Scientist: A tyrosine on a strand of our target, a bacterial YgiT-type zinc finger domain-containing protein, sits in a site mixing hydrophobic and acidic side chains. The binder is a nanobody.

The target sequence is MKCFLCKGDMINKNTNYFLDLDGSIIIIKNVPSLVCDQCGEVFYENEVMKRIEKIIDLFKNALTEIAIVNYDNKVA

The starting nanobody is QLQLVESGGGLVQAGGSMRLSCAASGSYDIYNMGWHRQAPGKQRELVAAIQGKYTRYDDSVKGRFTISRDNTKNTVYLQMNSLKVEDTAVYYCARYNPSTGRASYWGQGTQVTVSS

The predicted pose of the binder on its target:
Amino acid sequence: MKCFLCKGDMINKNTNYFLDLDGSIIIIKNVPSLVCDQCGEVFYENEVMKRIEKIIDLFKNALTEIAIVNYDNKVA
Amino acid sequence: QLQLVESGGGLVQAGGSMRLSCAASGSYDIYNMGWHRQAPGKQRELVAAIQGKYTRYDDSVKGRFTISRDNTKNTVYLQMNSLKVEDTAVYYCARYNPSTGRASYWGQGTQVTVSS
């Protein structure tokens, strides 16, 4: 599988997903990712992105300034 | 490989509106994108970011600017309303690495000039 941004190969690797929600910081650990071995750019498959959005939706109205969650945690 | 091409800049009167476009070449995802600006003699600063369905704005533009994405056109937009002279800058489109939170790819920039 070739990188969308360069000629490197995409490898499966867990990464952290960082999101700043207007003063609330959310970090999702252990996200299944496609990482380019040449440029280091990170991509997510559609199902992974959908789960990321579900996790974020739990916290977008929270009164927490920082949340660190594991991708593998069960979500409703 | 990835090319980000900004367009839509130009001269506009204060109080006016303008929409910037950032077209991404090929079939690259535009999921984590943003707009930065650089005024003369200043550092490049974040204006707005879109990450998935979530948006974030610098306080100086909140309520006046709107970032959006059209996946069918592979394009990110910045709608700028109620423009002020201090919004004058070169506006750059960026793609972010969500693992680091930093911009990894930049467009060439488009000039926005707001006259009084």

Colleague: That is target Tyr17, counting sequentially along each chain, without antibody numbering. All structures and binding outcomes here are model predictions, not measurements. Each step starts from the parent sequence, the best design so far.

Scientist: Binder Tyr28, in CDR1, touches target Phe4 and Leu5; Arg56, in CDR2, forms a salt bridge with target Asp20. Which way does affinity move with Tyr28→Phe/Arg56→Tyr?

Colleague: Downward, in the prediction, so the parent sequence stays. No reliable pose emerges. Losing the salt bridge may matter, but neither substitution is isolated.

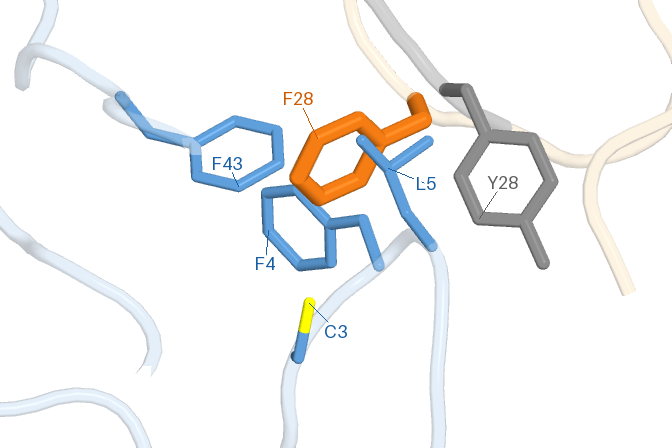
Tyr28→Phe overlaid on the earlier pose near target Phe4 and Leu5, with the old side chain gray, the new orange and target residues blue. These views use one predicted model apiece and draw its polar contacts as dashes; some don't hold up in repeat predictions, and the text doesn't count them.

Scientist: Binder Gly52, in CDR2, grazes target Glu53, while Arg95, in CDR3, pairs with target Glu41. What does Gly52→Leu/Arg95→Ser do?

Colleague: It enhances predicted binding, and both are carried forward. Leu52 lies against target Tyr17, Met49, Ile52 and Glu53, while Ser95 has no lasting contact. Filling that largely hydrophobic space probably outweighs the lost salt bridge.

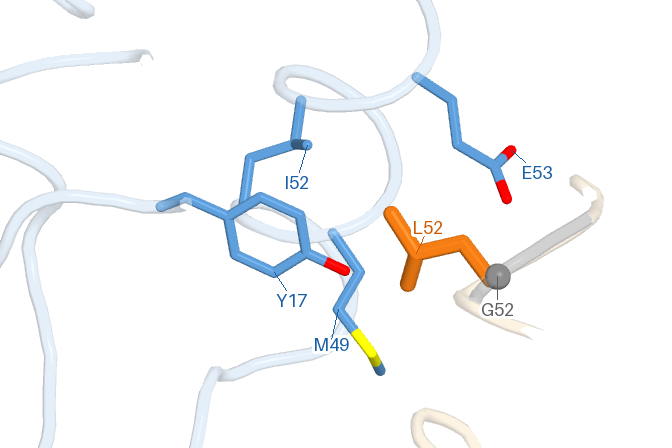
Gly52→Leu with target Tyr17, Met49, Ile52 and Glu53.

Scientist: In CDR3, Ser104 hydrogen-bonds to target Glu41 and Tyr105 rests on target Leu5. Is Ser104→Thr/Tyr105→Glu expected to enhance or reduce affinity?

Colleague: It is expected to reduce it greatly. The binder's placement is uncertain, but trading an aromatic ring for a negative charge near target Glu41 could be unfavorable.

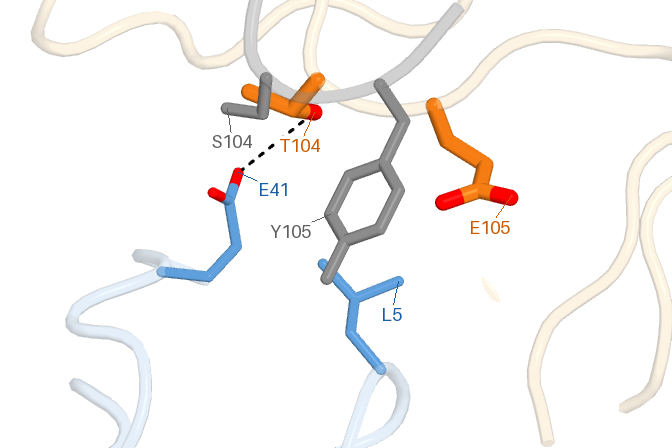
Ser104→Thr/Tyr105→Glu with target Leu5 and Glu41.

Scientist: CDR2's Gln51 bonds to the target's Phe18 backbone and touches its Leu19; CDR3's Ser99 skims target Thr15, Asn16, Val42 and Tyr44. Where does affinity go with Gln51→Glu/Ser99→Val?

Colleague: Sharply downward, as modelled, with no dependable pose. Glutamate lacks glutamine's side-chain hydrogen-bond donor, which might matter, though valine could also be responsible.

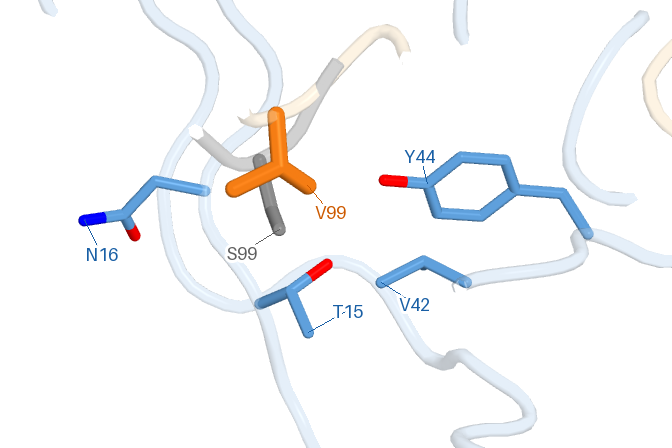
Ser99→Val with target Thr15, Asn16, Val42 and Tyr44.

Scientist: Binder Tyr28 now brushes target Glu41 and Phe43, and Ser104 still bonds to that glutamate. Explain what Tyr28→Arg/Ser104→Asp does.

Colleague: It severely impairs predicted binding. The geometry is unresolved, so repulsion between the new aspartate and target Glu41 is only a possibility.

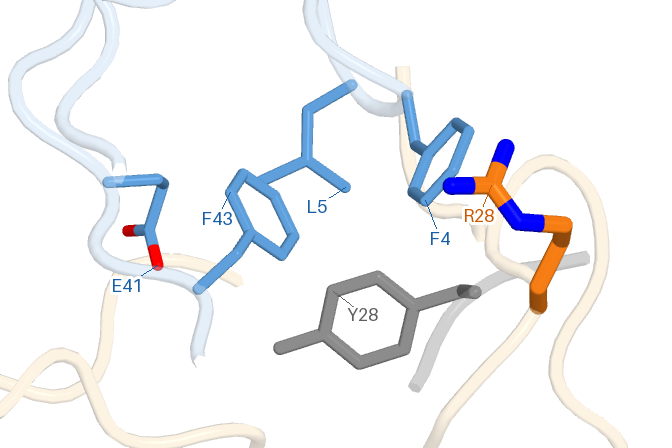
Tyr28→Arg overlaid on the earlier pose near target Phe4, Leu5, Glu41 and Phe43.

Scientist: CDR2's Tyr54 lies against target Leu19, Leu21 and Ile56, and hydrogen-bonds to the target's Asp57 and Glu53 backbone. Binder Arg56 touches target Asp20. Should Tyr54→Phe/Arg56→Asn raise or lower affinity?

Colleague: A large drop is expected, and no trustworthy pose appears. Phenylalanine lacks the hydroxyl behind those bonds, a plausible cost, although the arginine goes too.

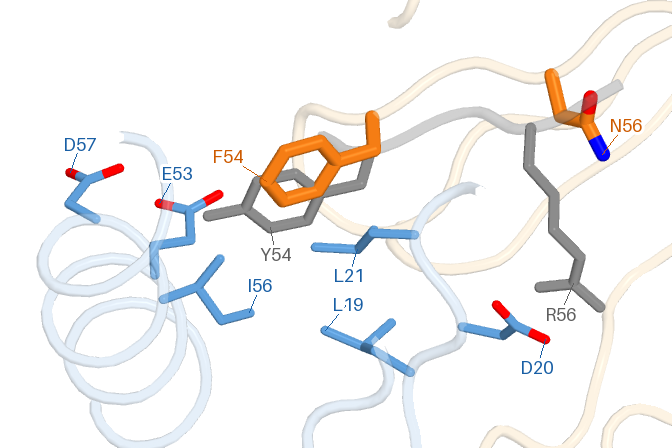
Tyr54→Phe/Arg56→Asn with target Leu19, Asp20, Leu21, Glu53, Ile56 and Asp57.

Scientist: With binder Tyr28 only brushing target Glu41 and Phe43, and binder Ser95 lacking a steady partner, which way does Tyr28→Phe/Ser95→Arg move affinity?

Colleague: Upward, by prediction, and both join the parent sequence. Phe28 meets target Leu5. The restored Arg95 pairs with target Glu41, bonds to the target's Val42 backbone and touches its Phe43. That suggests the earlier gain came despite losing arginine, though the credit here cannot be divided.

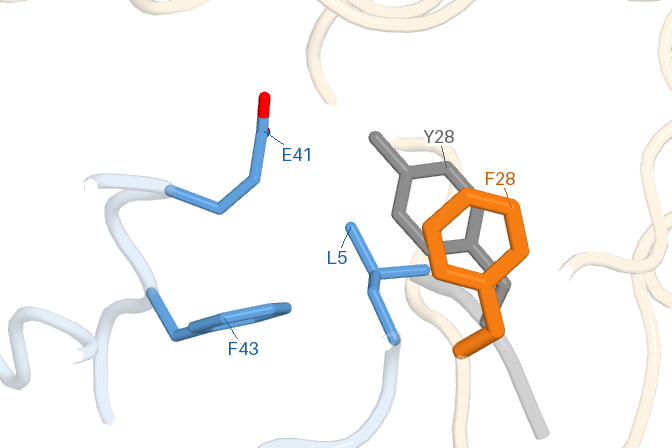
Tyr28→Phe with target Leu5, Glu41 and Phe43.

Scientist: Binder Leu52 nestles among target Tyr17, Met49, Ile52 and Glu53, while Ser99 skims target Thr15, Asn16 and Val42. What does Leu52→Ile/Ser99→Val do?

Colleague: It greatly impairs modelled binding, leaving the pose uncertain. Both new side chains branch near the backbone and may fit poorly. Valine at 99 has now accompanied two large losses, but never alone.

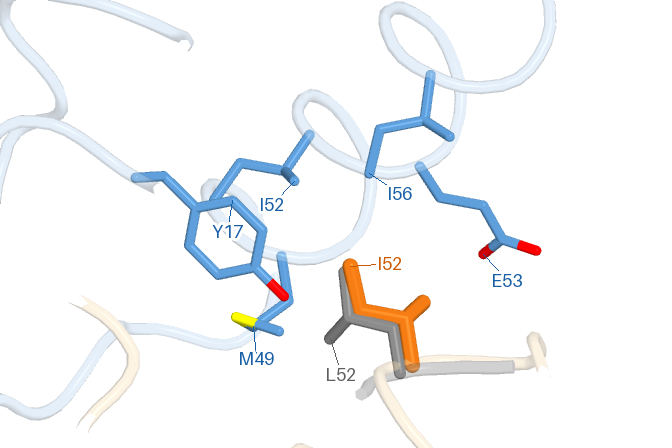
Leu52→Ile with target Tyr17, Met49, Ile52, Glu53 and Ile56.

Scientist: CDR1's Asn32 touches and hydrogen-bonds to target Tyr17. Is Asn32→His expected to enhance or reduce affinity?

Colleague: It is expected to enhance it, and is kept. His32 preserves those contacts and also reaches target Tyr44. Its ring probably adds aromatic packing while remaining polar enough to bond.

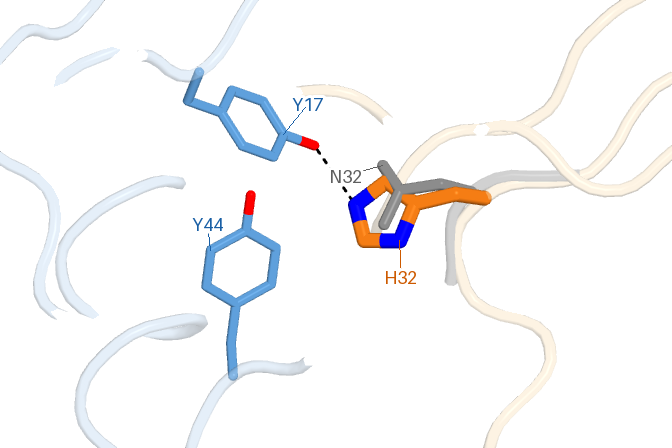
Asn32→His with target Tyr17 and Tyr44.

Scientist: Binder Tyr54 bonds to target Glu53 and Asp57, and Arg95 pairs with target Glu41. Where does Tyr54→Trp/Arg95→Asn take affinity?

Colleague: Far downward, the model says. Trp54 keeps the hydrophobic contacts but loses the hydrogen bonds, and Asn95 scarcely reaches target Glu41. Either polar loss could contribute.

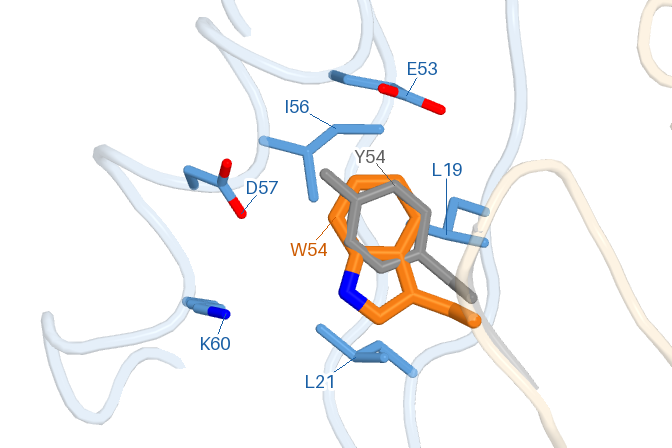
Tyr54→Trp with target Leu19, Leu21, Glu53, Ile56 and Asp57.

Scientist: Binder His32 contacts target Tyr17 and Tyr44; CDR3's Gly101 has no consistent partner. Explain the effect of His32→Thr/Gly101→Val.

Colleague: Predicted binding is badly impaired, without a credible pose. Threonine may be too short for the tyrosines, or the loop may need glycine's flexibility.

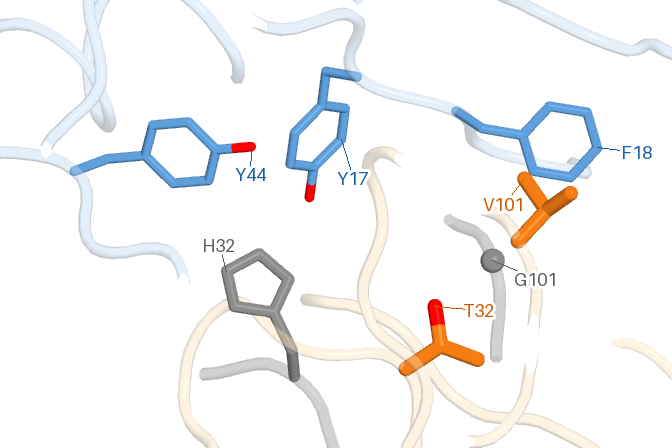
His32→Thr/Gly101→Val with target Tyr17, Phe18 and Tyr44.

Scientist: Binder Tyr54 spans the target's strand and helix, and Arg56 pairs with target Asp20. Would Tyr54→Ala/Arg56→Ser strengthen or weaken binding?

Colleague: It is expected to weaken it substantially. Ala54 merely grazes target Leu21, and Ser56 target Asp22. Binder Lys53 also loses its hold on target Glu53 and Asp57, suggesting that the smaller side chains loosen this part of CDR2.

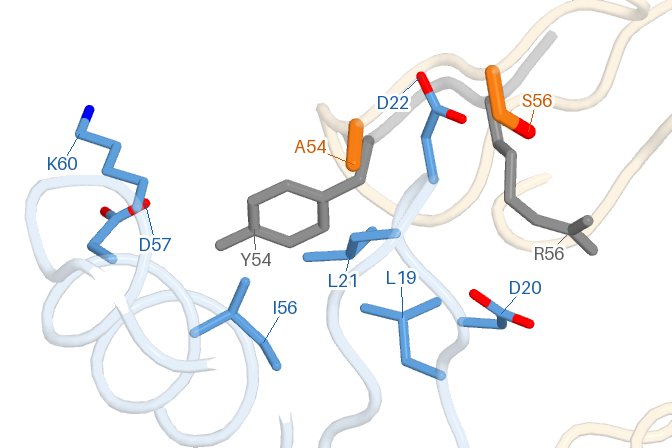
Tyr54→Ala/Arg56→Ser with target Leu19, Asp20, Leu21, Asp22, Ile56 and Asp57.

Scientist: Binder Phe28 rests on target Phe4 and Leu5. Which way does affinity move with Phe28→Tyr?

Colleague: Nowhere much, as predicted, so phenylalanine stays. Tyr28 still touches target Leu5; apparently either ring serves.

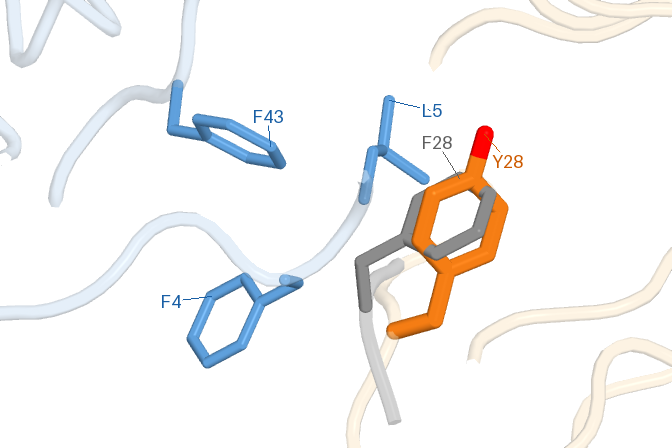
Phe28→Tyr with target Phe4, Leu5 and Phe43.

Scientist: What about Phe28→Tyr/Leu52→Ile, changing that ring together with the leucine against target Tyr17, Met49, Ile52 and Glu53?

Colleague: It impairs computed binding. Tyr28 touches target Phe4, while the new isoleucine keeps target Met49 and Glu53 but loses target Tyr17 and Ile52. Since Phe28→Tyr alone is about neutral, isoleucine's shape is the likely cause.

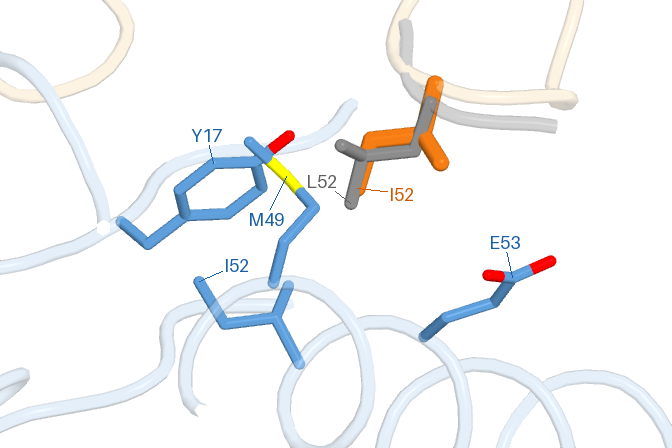
Leu52→Ile with target Tyr17, Met49, Ile52 and Glu53.

Scientist: From those same leucine contacts, is Leu52→Phe expected to enhance or reduce affinity?

Colleague: It is expected to reduce it. Phe52 keeps them and adds target Ile56, but binder Lys53 and Tyr54 lose their hydrogen bonds to target Glu53. The larger ring may displace its neighbors.

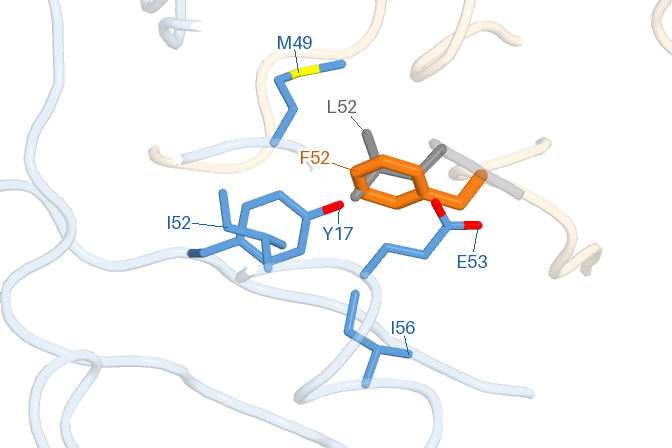
Leu52→Phe with target Tyr17, Met49, Ile52, Glu53 and Ile56.

Scientist: Binder Tyr105 lies against target Leu5 and Glu41. Where does affinity go with Tyr105→Trp?

Colleague: Predicted affinity stays roughly put, and tyrosine remains. Trp105 touches the same residues, so the extra bulk seems to add little.

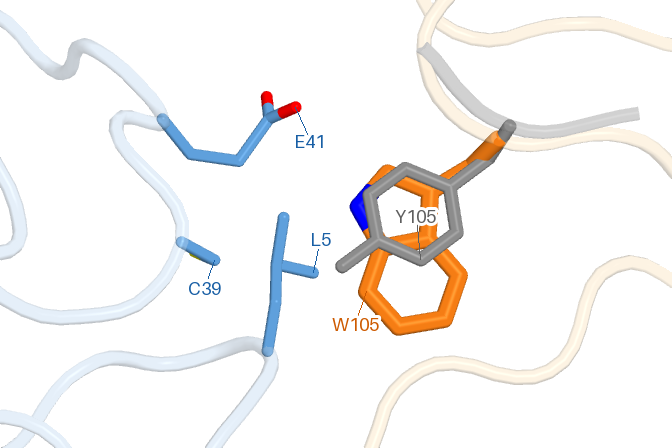
Tyr105→Trp with target Leu5, Cys39 and Glu41.

Scientist: Which design comes out best?

Colleague: The one carrying Tyr28→Phe/Asn32→His/Gly52→Leu. It is predicted to bind far better than the start, with moderate confidence in its interface.

Its sequence is QLQLVESGGGLVQAGGSMRLSCAASGSFDIYHMGWHRQAPGKQRELVAAIQLKYTRYDDSVKGRFTISRDNTKNTVYLQMNSLKVEDTAVYYCARYNPSTGRASYWGQGTQVTVSS

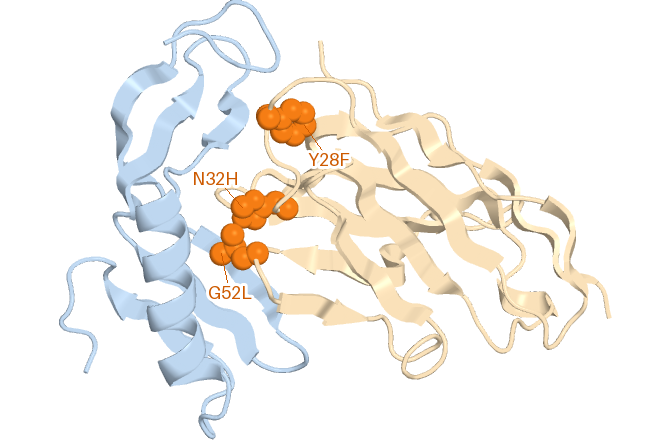
The final complex, target pale blue and binder pale orange, with side chains that differ from the start as orange spheres.

Scientist: What does this target want from a binder?

Colleague: The predictions favor leucine at binder position 52, between target Tyr17 and the helix, and histidine at 32, against target Tyr17 and Tyr44. Aromatic rings suit the patch around target Leu5: phenylalanine or tyrosine at 28, tyrosine or tryptophan at 105.

On evidence from paired substitutions, they also favor keeping binder Tyr54 for both packing and hydrogen bonds, Gln51 against the target's strand, Arg56 facing target Asp20, and Arg95 and Ser104 facing target Glu41. They disfavor isoleucine or phenylalanine at 52 and, less certainly, valine at 99 or acidic side chains at 51, 104 and 105.